Designing a minibinder against a Xenorhabdus innexi plasmid stabilization system protein

The surface that this binder covered on the plasmid stabilization system protein of Xenorhabdus innexi was mostly helical, with a short stretch of strand and loop at one edge. It offered exposed aliphatic and aromatic side chains bordered by acidic ones.

Target sequence: MTMHVIWEDKAISDRLGIFEGLYQHNPRAAEDTDEVFEDKVGLLETNPLLGVANPHSKGRVLKLKSIPFNIYYDEQGRTVRIMRILHQKRQYP

Starting binder, 94 residues: NEELRRLIERNGRELRERINPNLPYEQLAENVQDVVVDVLLDILREGEEREEELDEDDVERFYEELEELARREFRILERWLRMVRERDRRRRRR

Here is the predicted structure of the unmutated complex.
Amino acid sequence: MTMHVIWEDKAISDRLGIFEGLYQHNPRAAEDTDEVFEDKVGLLETNPLLGVANPHSKGRVLKLKSIPFNIYYDEQGRTVRIMRILHQKRQYP
Amino acid sequence: NEELRRLIERNGRELRERINPNLPYEQLAENVQDVVVDVLLDILREGEEREEELDEDDVERFYEELEELARREFRILERWLRMVRERDRRRRRR
Repeated sequence: MTMHVIWEDKAISDRLGIFEGLYQHNPRAAEDTDEVFEDKVGLLETNPLLGVANPHSKGRVLKLKSIPFNIYYDEQGRTVRIMRILHQKRQYP
Repeated sequence: NEELRRLIERNGRELRERINPNLPYEQLAENVQDVVVDVLLDILREGEEREEELDEDDVERFYEELEELARREFRILERWLRMVRERDRRRRRR
């Protein structure tokens, strides 16, 4: 029932870049945003089908409501793989 | 009181400008430590210069706000450092 969460290198880079961009203007927002990422990815450990299936590629998209980001991941076997975290206005093939 | 808040905010901006996010983990950790210490000491020095102009309640509030700023900034920077460490760990495994 509990999934192994792994982060792809690009997702790590996405997460760090988002933090750095926000920190320059509002360190509290950088922290709050990253806490949301942690919390939502944590939910995928027990609820890997929480995001909607991506109609244009493999995997699922968890669309966040409190902040304007999407978490792109797939799940296979007992593994949830976090592939990208992108701003909602940004296109992802 | 408002002037002290502006002092704290200005020095917080300086802190953000002096941290180089492109450093590898160990160098970033040193950079963060040095900058935080320098900024806090600057704030304390400027606050001491203004104590003559403030009543006792404002002085106490200043030190409470400075302590809260320090705790907040340290917590946020620690999170950042953990992310950088993970990135560097992955680069070494390649």

All structures and outcomes here were computed rather than measured, so read every change in binding as a prediction.

The starting binder made most of its contacts through helix 3. Its Ile76, Trp80 and Met83 lay across a patch formed by target Leu16, Phe19 and Tyr23, while its Arg75, Arg79 and Arg90 formed salt bridges with nearby carboxylates. Each variant was built on the best design so far, which I call the reference, and compared with it.

1. The thing to know about G12F with R94K is that the pair strengthened the predicted interaction. At the binder's C-terminus, Arg94 had only grazed target Asp9, whereas Lys94 formed a salt bridge with it. Position 12 in helix 1 had no steady contact either way. Elsewhere, binder Pro21 and Ile76 lost their packing against target Glu20 and Phe19, respectively. The new bridge may have helped, but neither mutation was tested alone. Both were carried forward.

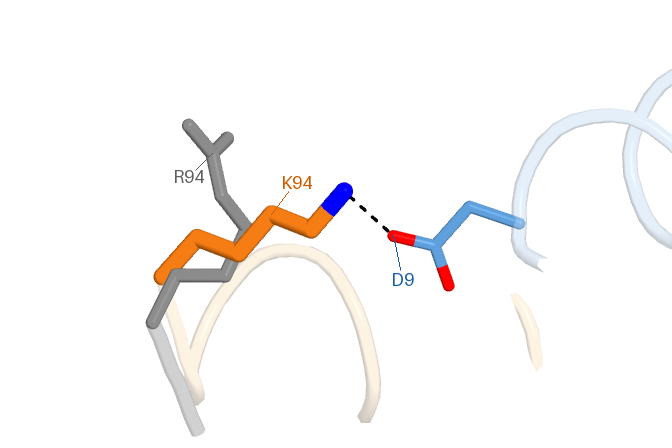
R94K beside target Asp9, with the old side chain in gray, the new one in orange and target residues in blue. Only one of the repeated predictions is pictured each time, with dashes for its possible hydrogen bonds; some don't hold up in repeat predictions, and the text doesn't count them.

2. With R16I and M83N, predicted binding went down sharply, and the reference stayed. Binder Arg16 in helix 1 had rested against target Tyr23 and Pro27, and binder Met83 against target Leu16, Phe19 and Asp34. The variant could not be placed reliably. A short, polar asparagine probably suited that largely greasy patch poorly, though losing Arg16 may also have mattered.

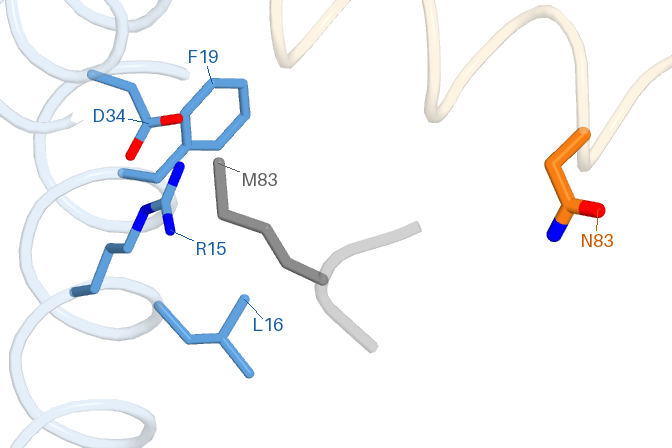
M83N, overlaid on the earlier design's pose, with target Arg15, Leu16, Phe19 and Asp34.

3. Once L77W and R79F were made, the binder was expected to grip far more loosely than the reference. Binder Arg79 had formed salt bridges with target Asp34, Glu35 and Glu38. In an altered pose, its replacement lay against target Arg15, Leu16, Phe19 and Asp34, but had no charge to offer. Binder Trp77 also lost the leucine's contact with target Tyr23. The new packing apparently could not cover these losses.

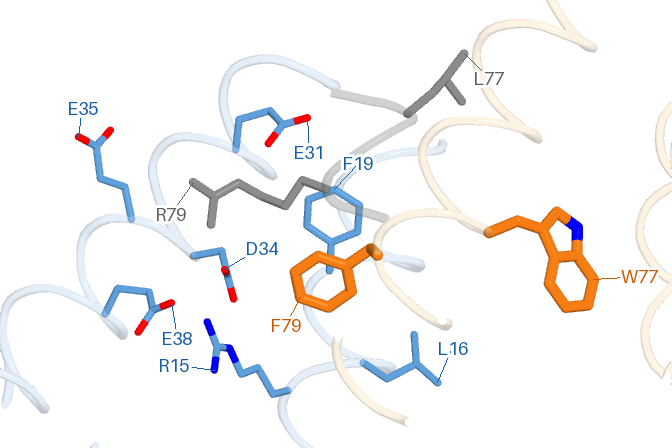
R79F and L77W with target Arg15, Leu16, Phe19, Glu31, Asp34, Glu35 and Glu38.

4. Here R79Y with K94V greatly lowered computed binding, and no dependable pose emerged. The mutations removed the binder's positive charges facing the target's Asp34, Glu35 and Glu38 cluster and its Asp9. As in the previous variant, an aromatic ring had replaced Arg79, which suggested that this spot needed charge, although the valine could have shared the blame.

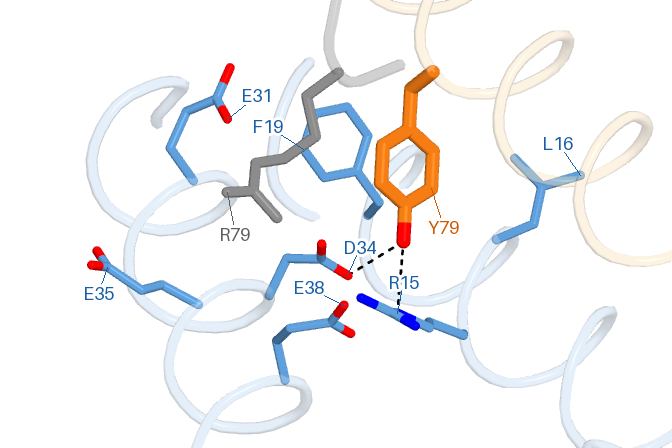
R79Y among target residues including Phe19, Asp34, Glu35 and Glu38.

5. R75M together with R87L weakened the modelled interaction. Binder Met75 made no steady contact where the arginine had paired with target Glu31. Binder position 87 traded packing against target Leu16 for Ile12 and Ser13, and binder Ile76 regained target Phe19. The lost salt bridge was a plausible cost that the rearranged packing did not repay.

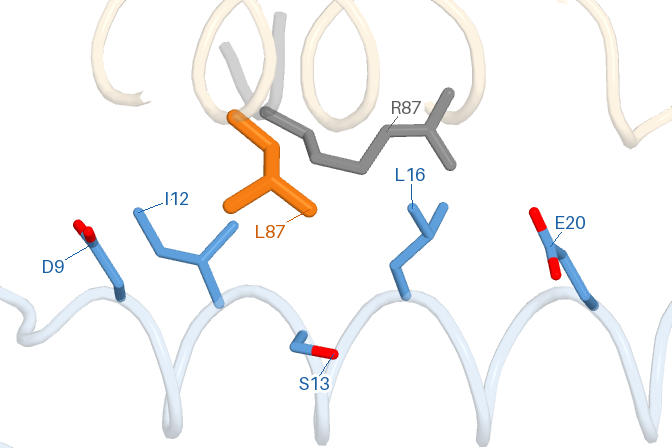
R87L with target Asp9, Ile12, Ser13, Leu16 and Glu20.

6. What happened to predicted binding with R75N and M83R was that it fell steeply. The binder's placement was too uncertain to read new contacts from. Asparagine could not reproduce the salt bridge to target Glu31, and arginine put a charge where binder Met83 had covered target Leu16 and Phe19. Both polar replacements of Met83 thus fared badly, though each came with another mutation.

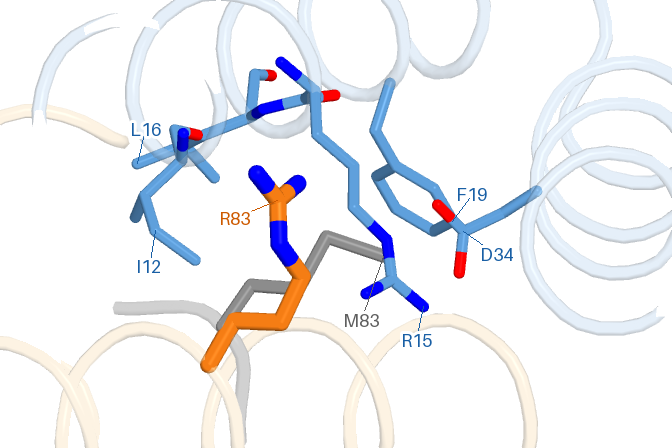
M83R, superimposed on the earlier design's pose, with target Ile12, Arg15, Leu16, Phe19 and Asp34.

7. With R72K and K94Q in place, the binder was predicted to hold on about as tightly as the reference. Binder Lys72 kept a positive charge near target Arg28, so any repulsion presumably remained. Binder Gln94 replaced the salt bridge to target Asp9 with a hydrogen bond, hinting that a neutral polar contact could serve at the terminus. Neither mutation was kept.

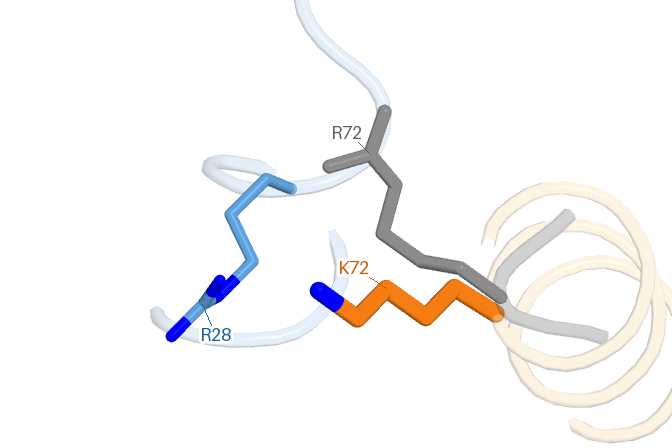
R72K next to target Arg28.

8. Here E73A and W80F lowered predicted binding by a wide margin, leaving no trustworthy pose. Binder Glu73 had hydrogen-bonded to target Tyr23, while binder Trp80 had lain against target Phe19 and Glu20 and hydrogen-bonded to the latter. Neither new side chain could form such bonds, and the smaller ring offered less surface, so either mutation could have done the damage.

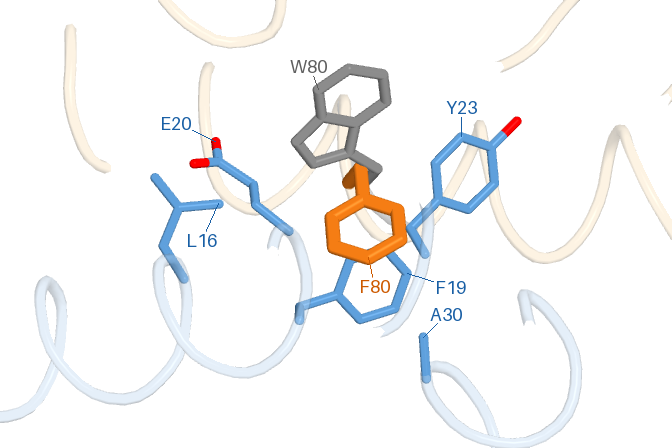
W80F, set onto the earlier design's pose, with target Leu16, Phe19, Glu20, Tyr23 and Ala30.

9. The main point about R75K with L77Q is that the computed interaction became much weaker. Binder Arg75 had bridged to target Glu31 and binder Leu77 had leaned on target Tyr23, but the variant settled into no convincing arrangement. Lysine preserved the charge, so the cost may have come from losing arginine's reach and geometry, from making position 77 polar, or both.

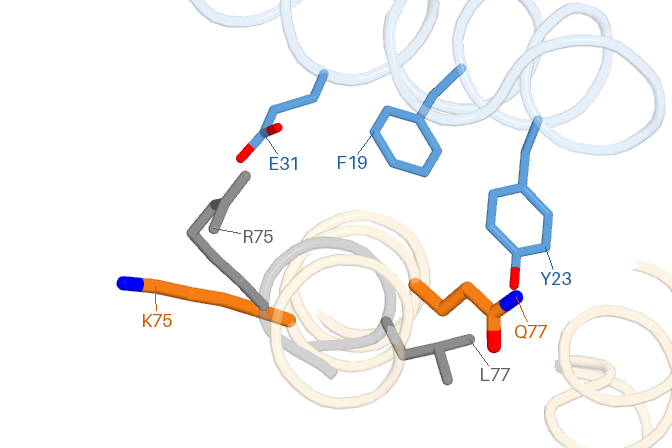
L77Q and R75K, overlaid on the earlier design's pose, with target Phe19, Tyr23 and Glu31.

10. With P21M and E78R, predicted binding went up. In a binder loop, Pro21 had only brushed target Glu20, and the longer, flexible methionine packed against it. Position 78 in helix 3 had no steady contact before or after, though swapping an acid for a base may have suited this acidic surface from a distance. The contributions could not be separated, and both mutations entered the reference.

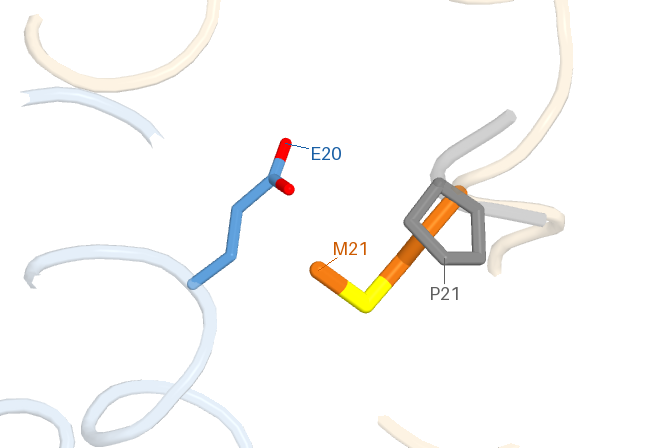
P21M beside target Glu20.

11. Once R75A and I76L were introduced, the expected grip was far looser than that of the new reference. Binder Ala75 gave up both the packing and the salt bridge with target Glu31. Binder Leu76 touched the same target residues as isoleucine had, namely Phe19, Tyr23, Pro27 and Glu31, while binder Met83 lost target Asp34. The missing arginine was the more visible explanation, but the same neighbours need not mean an equally good fit.

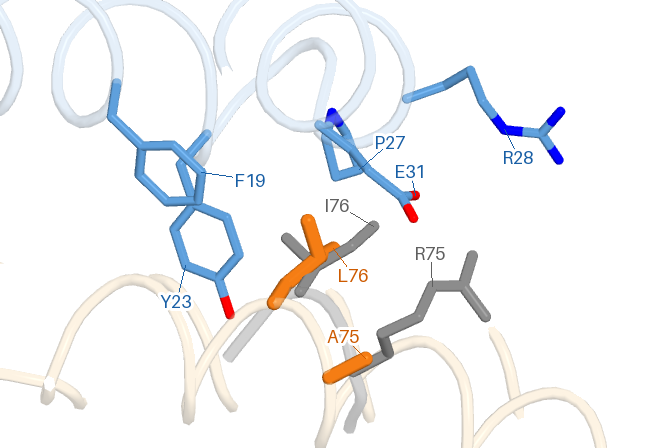
I76L and R75A with target Phe19, Tyr23, Pro27, Arg28 and Glu31.

12. Here R75Q, again with I76L, lowered modelled binding drastically, and the binder could not be positioned with confidence. Glutamine was longer and more polar than alanine but still could not form an ion pair with target Glu31. Because both variants contained Leu76, a poor fit of that side chain remained equally possible.

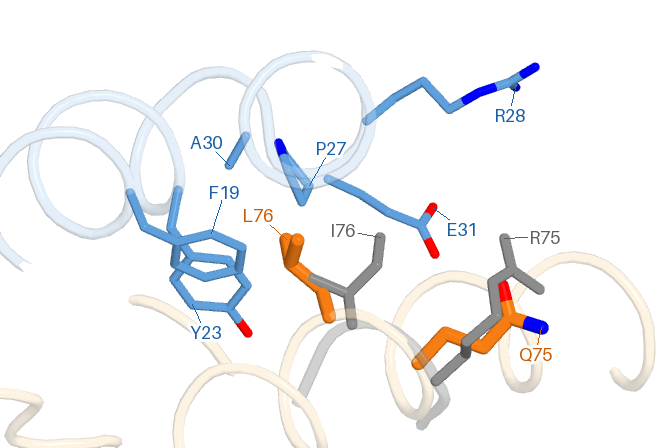
I76L and R75Q, superimposed on the earlier design's pose, with target residues including Phe19, Tyr23, Pro27 and Glu31.

13. I19Y combined with L77H weakened the predicted interaction severely. Binder Ile19, in a loop, and Leu77 had each just skimmed target Tyr23, and neither replacement kept a steady contact. Binder Arg16 also came away from target Tyr23, and binder Met21 from target Glu20. Perhaps the original hydrophobic residues had helped hold their neighbours in place.

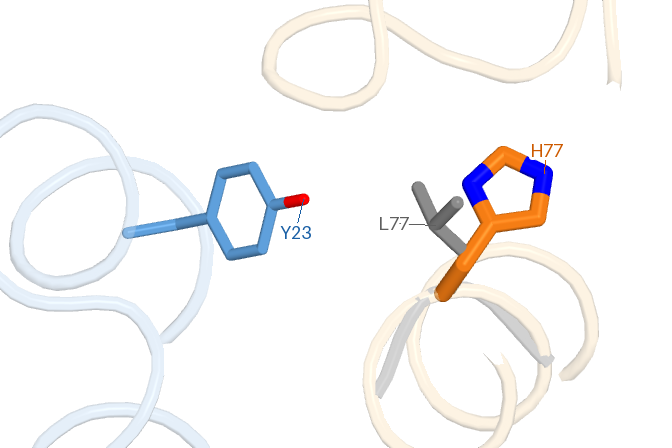
L77H near target Tyr23.

14. What happened with L77I and R85E was that computed binding rose. Binder Ile77 made only glancing contact with target Tyr23, just as leucine had, and position 85, also in helix 3, had no steady contact in either form. The contacts did not explain the gain. Both mutations were carried into the reference.

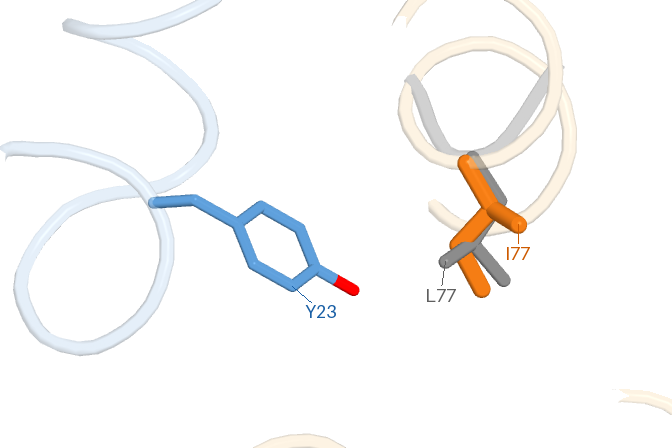
L77I near target Tyr23.

15. After V84I and R87H, the binder was expected to grip more loosely than the reference. Binder Val84 had packed against target Leu16, whereas the larger isoleucine only grazed Leu16 and Glu20. Binder His87 kept the contact with target Leu16, added Ile12 and Ser13, and hydrogen-bonded to that serine, but binder Met83 lost target Arg15. Poorer packing nearby or the loss of positive charge may have outweighed the additions.

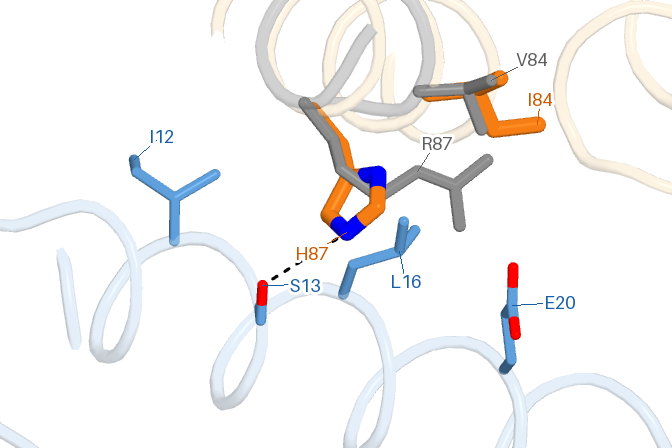
R87H and V84I with target Ile12, Ser13, Leu16 and Glu20.

16. Here E73K with R90K cut predicted binding heavily and gave no reliable pose. Binder Arg90 had hydrogen-bonded to the backbone of target Trp7, lain against Asp9 and Ile12, and formed a salt bridge with Asp9. Lysine probably could not do all the work of that branched guanidinium group. Reversing the charge of binder Glu73 also put its hydrogen bond to target Tyr23 at risk, so the cause stayed unresolved.

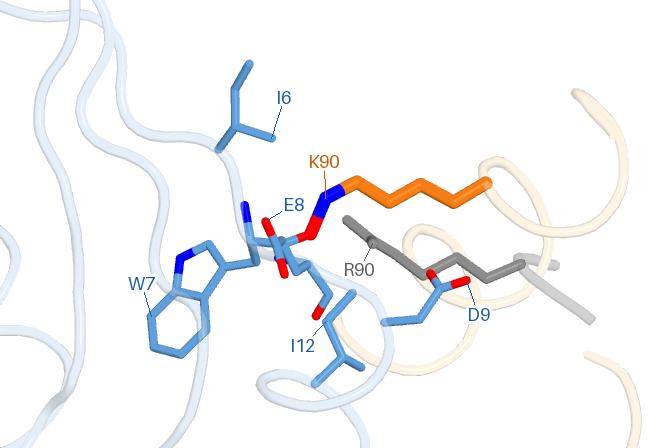
R90K, set onto the earlier design's pose, with target Ile6, Trp7, Glu8, Asp9 and Ile12.

17. The thing to know about I76V with W80Y is that the pair weakened the modelled interaction. Binder Val76 kept the isoleucine's partners, and Tyr80 retained target Phe19 and the hydrogen bond to Glu20 while adding Leu16. Elsewhere, binder Ile19 and Arg75 gained packing against target Tyr23 and Glu31, and binder Arg72 moved clear of target Arg28, but binder Glu86 and Arg90 lost packing against target Ile12 and Asp9. The smaller side chains may have filled the interface less well.

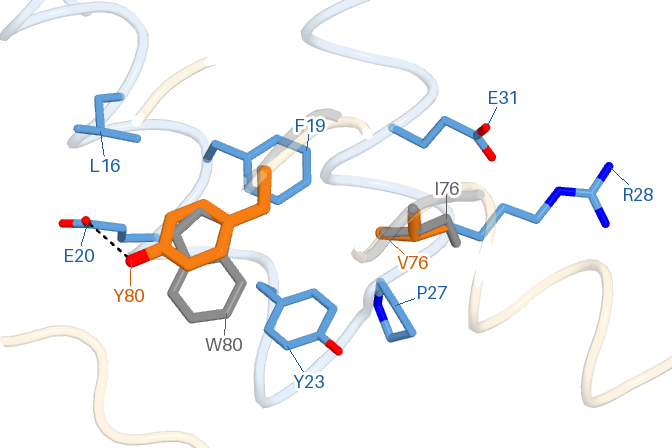
I76V and W80Y with target residues including Leu16, Phe19, Glu20, Tyr23, Pro27 and Glu31.

The best design overall was variant 14, carrying G12F, P21M, L77I, E78R, R85E and R94K. It was predicted to bind far better than the start, with a confidently modelled interface.

Final sequence: NEELRRLIERNFRELRERINMNLPYEQLAENVQDVVVDVLLDILREGEEREEELDEDDVERFYEELEELARREFRIIRRWLRMVEERDRRRRRK

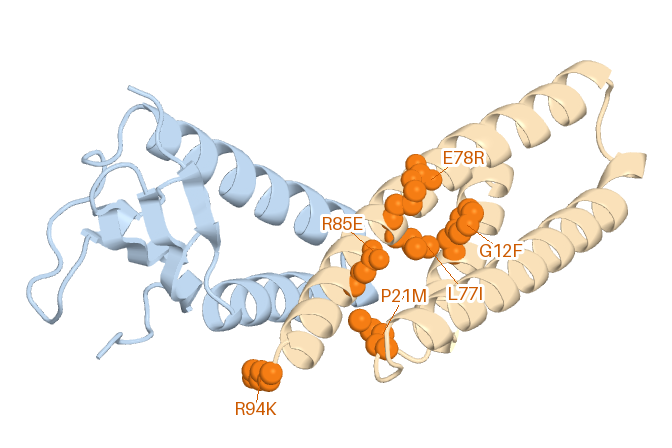
The whole final complex, with the target in pale blue, the binder in pale orange and side chains that differ from the start as orange spheres.

For this target, the predictions favored a helix with a hydrophobic centre: binder Ile76, Trp80, Met83 and Val84 over target Leu16, Phe19, Tyr23 and Pro27, with the tryptophan also hydrogen-bonding to target Glu20. Around it, they favored binder arginines facing target acids, with Arg75 at Glu31, Arg79 at Asp34, Glu35 and Glu38, and Arg90 at Asp9 and the Trp7 backbone. The best design also kept its Glu73 and Arg16 against target Tyr23, and its Arg87 against target Leu16.

The predicted gains came from variants that left this core alone and changed its surroundings, including methionine at binder position 21, an aliphatic swap at 77 and lysine at 94. Since mutations always came in pairs, these single-position preferences are inferences. On that footing, the predictions argued against removing the interface arginines, making 83 polar, putting polar or aromatic residues at 77, shrinking Trp80, or assuming that a conservative swap in the core would be harmless.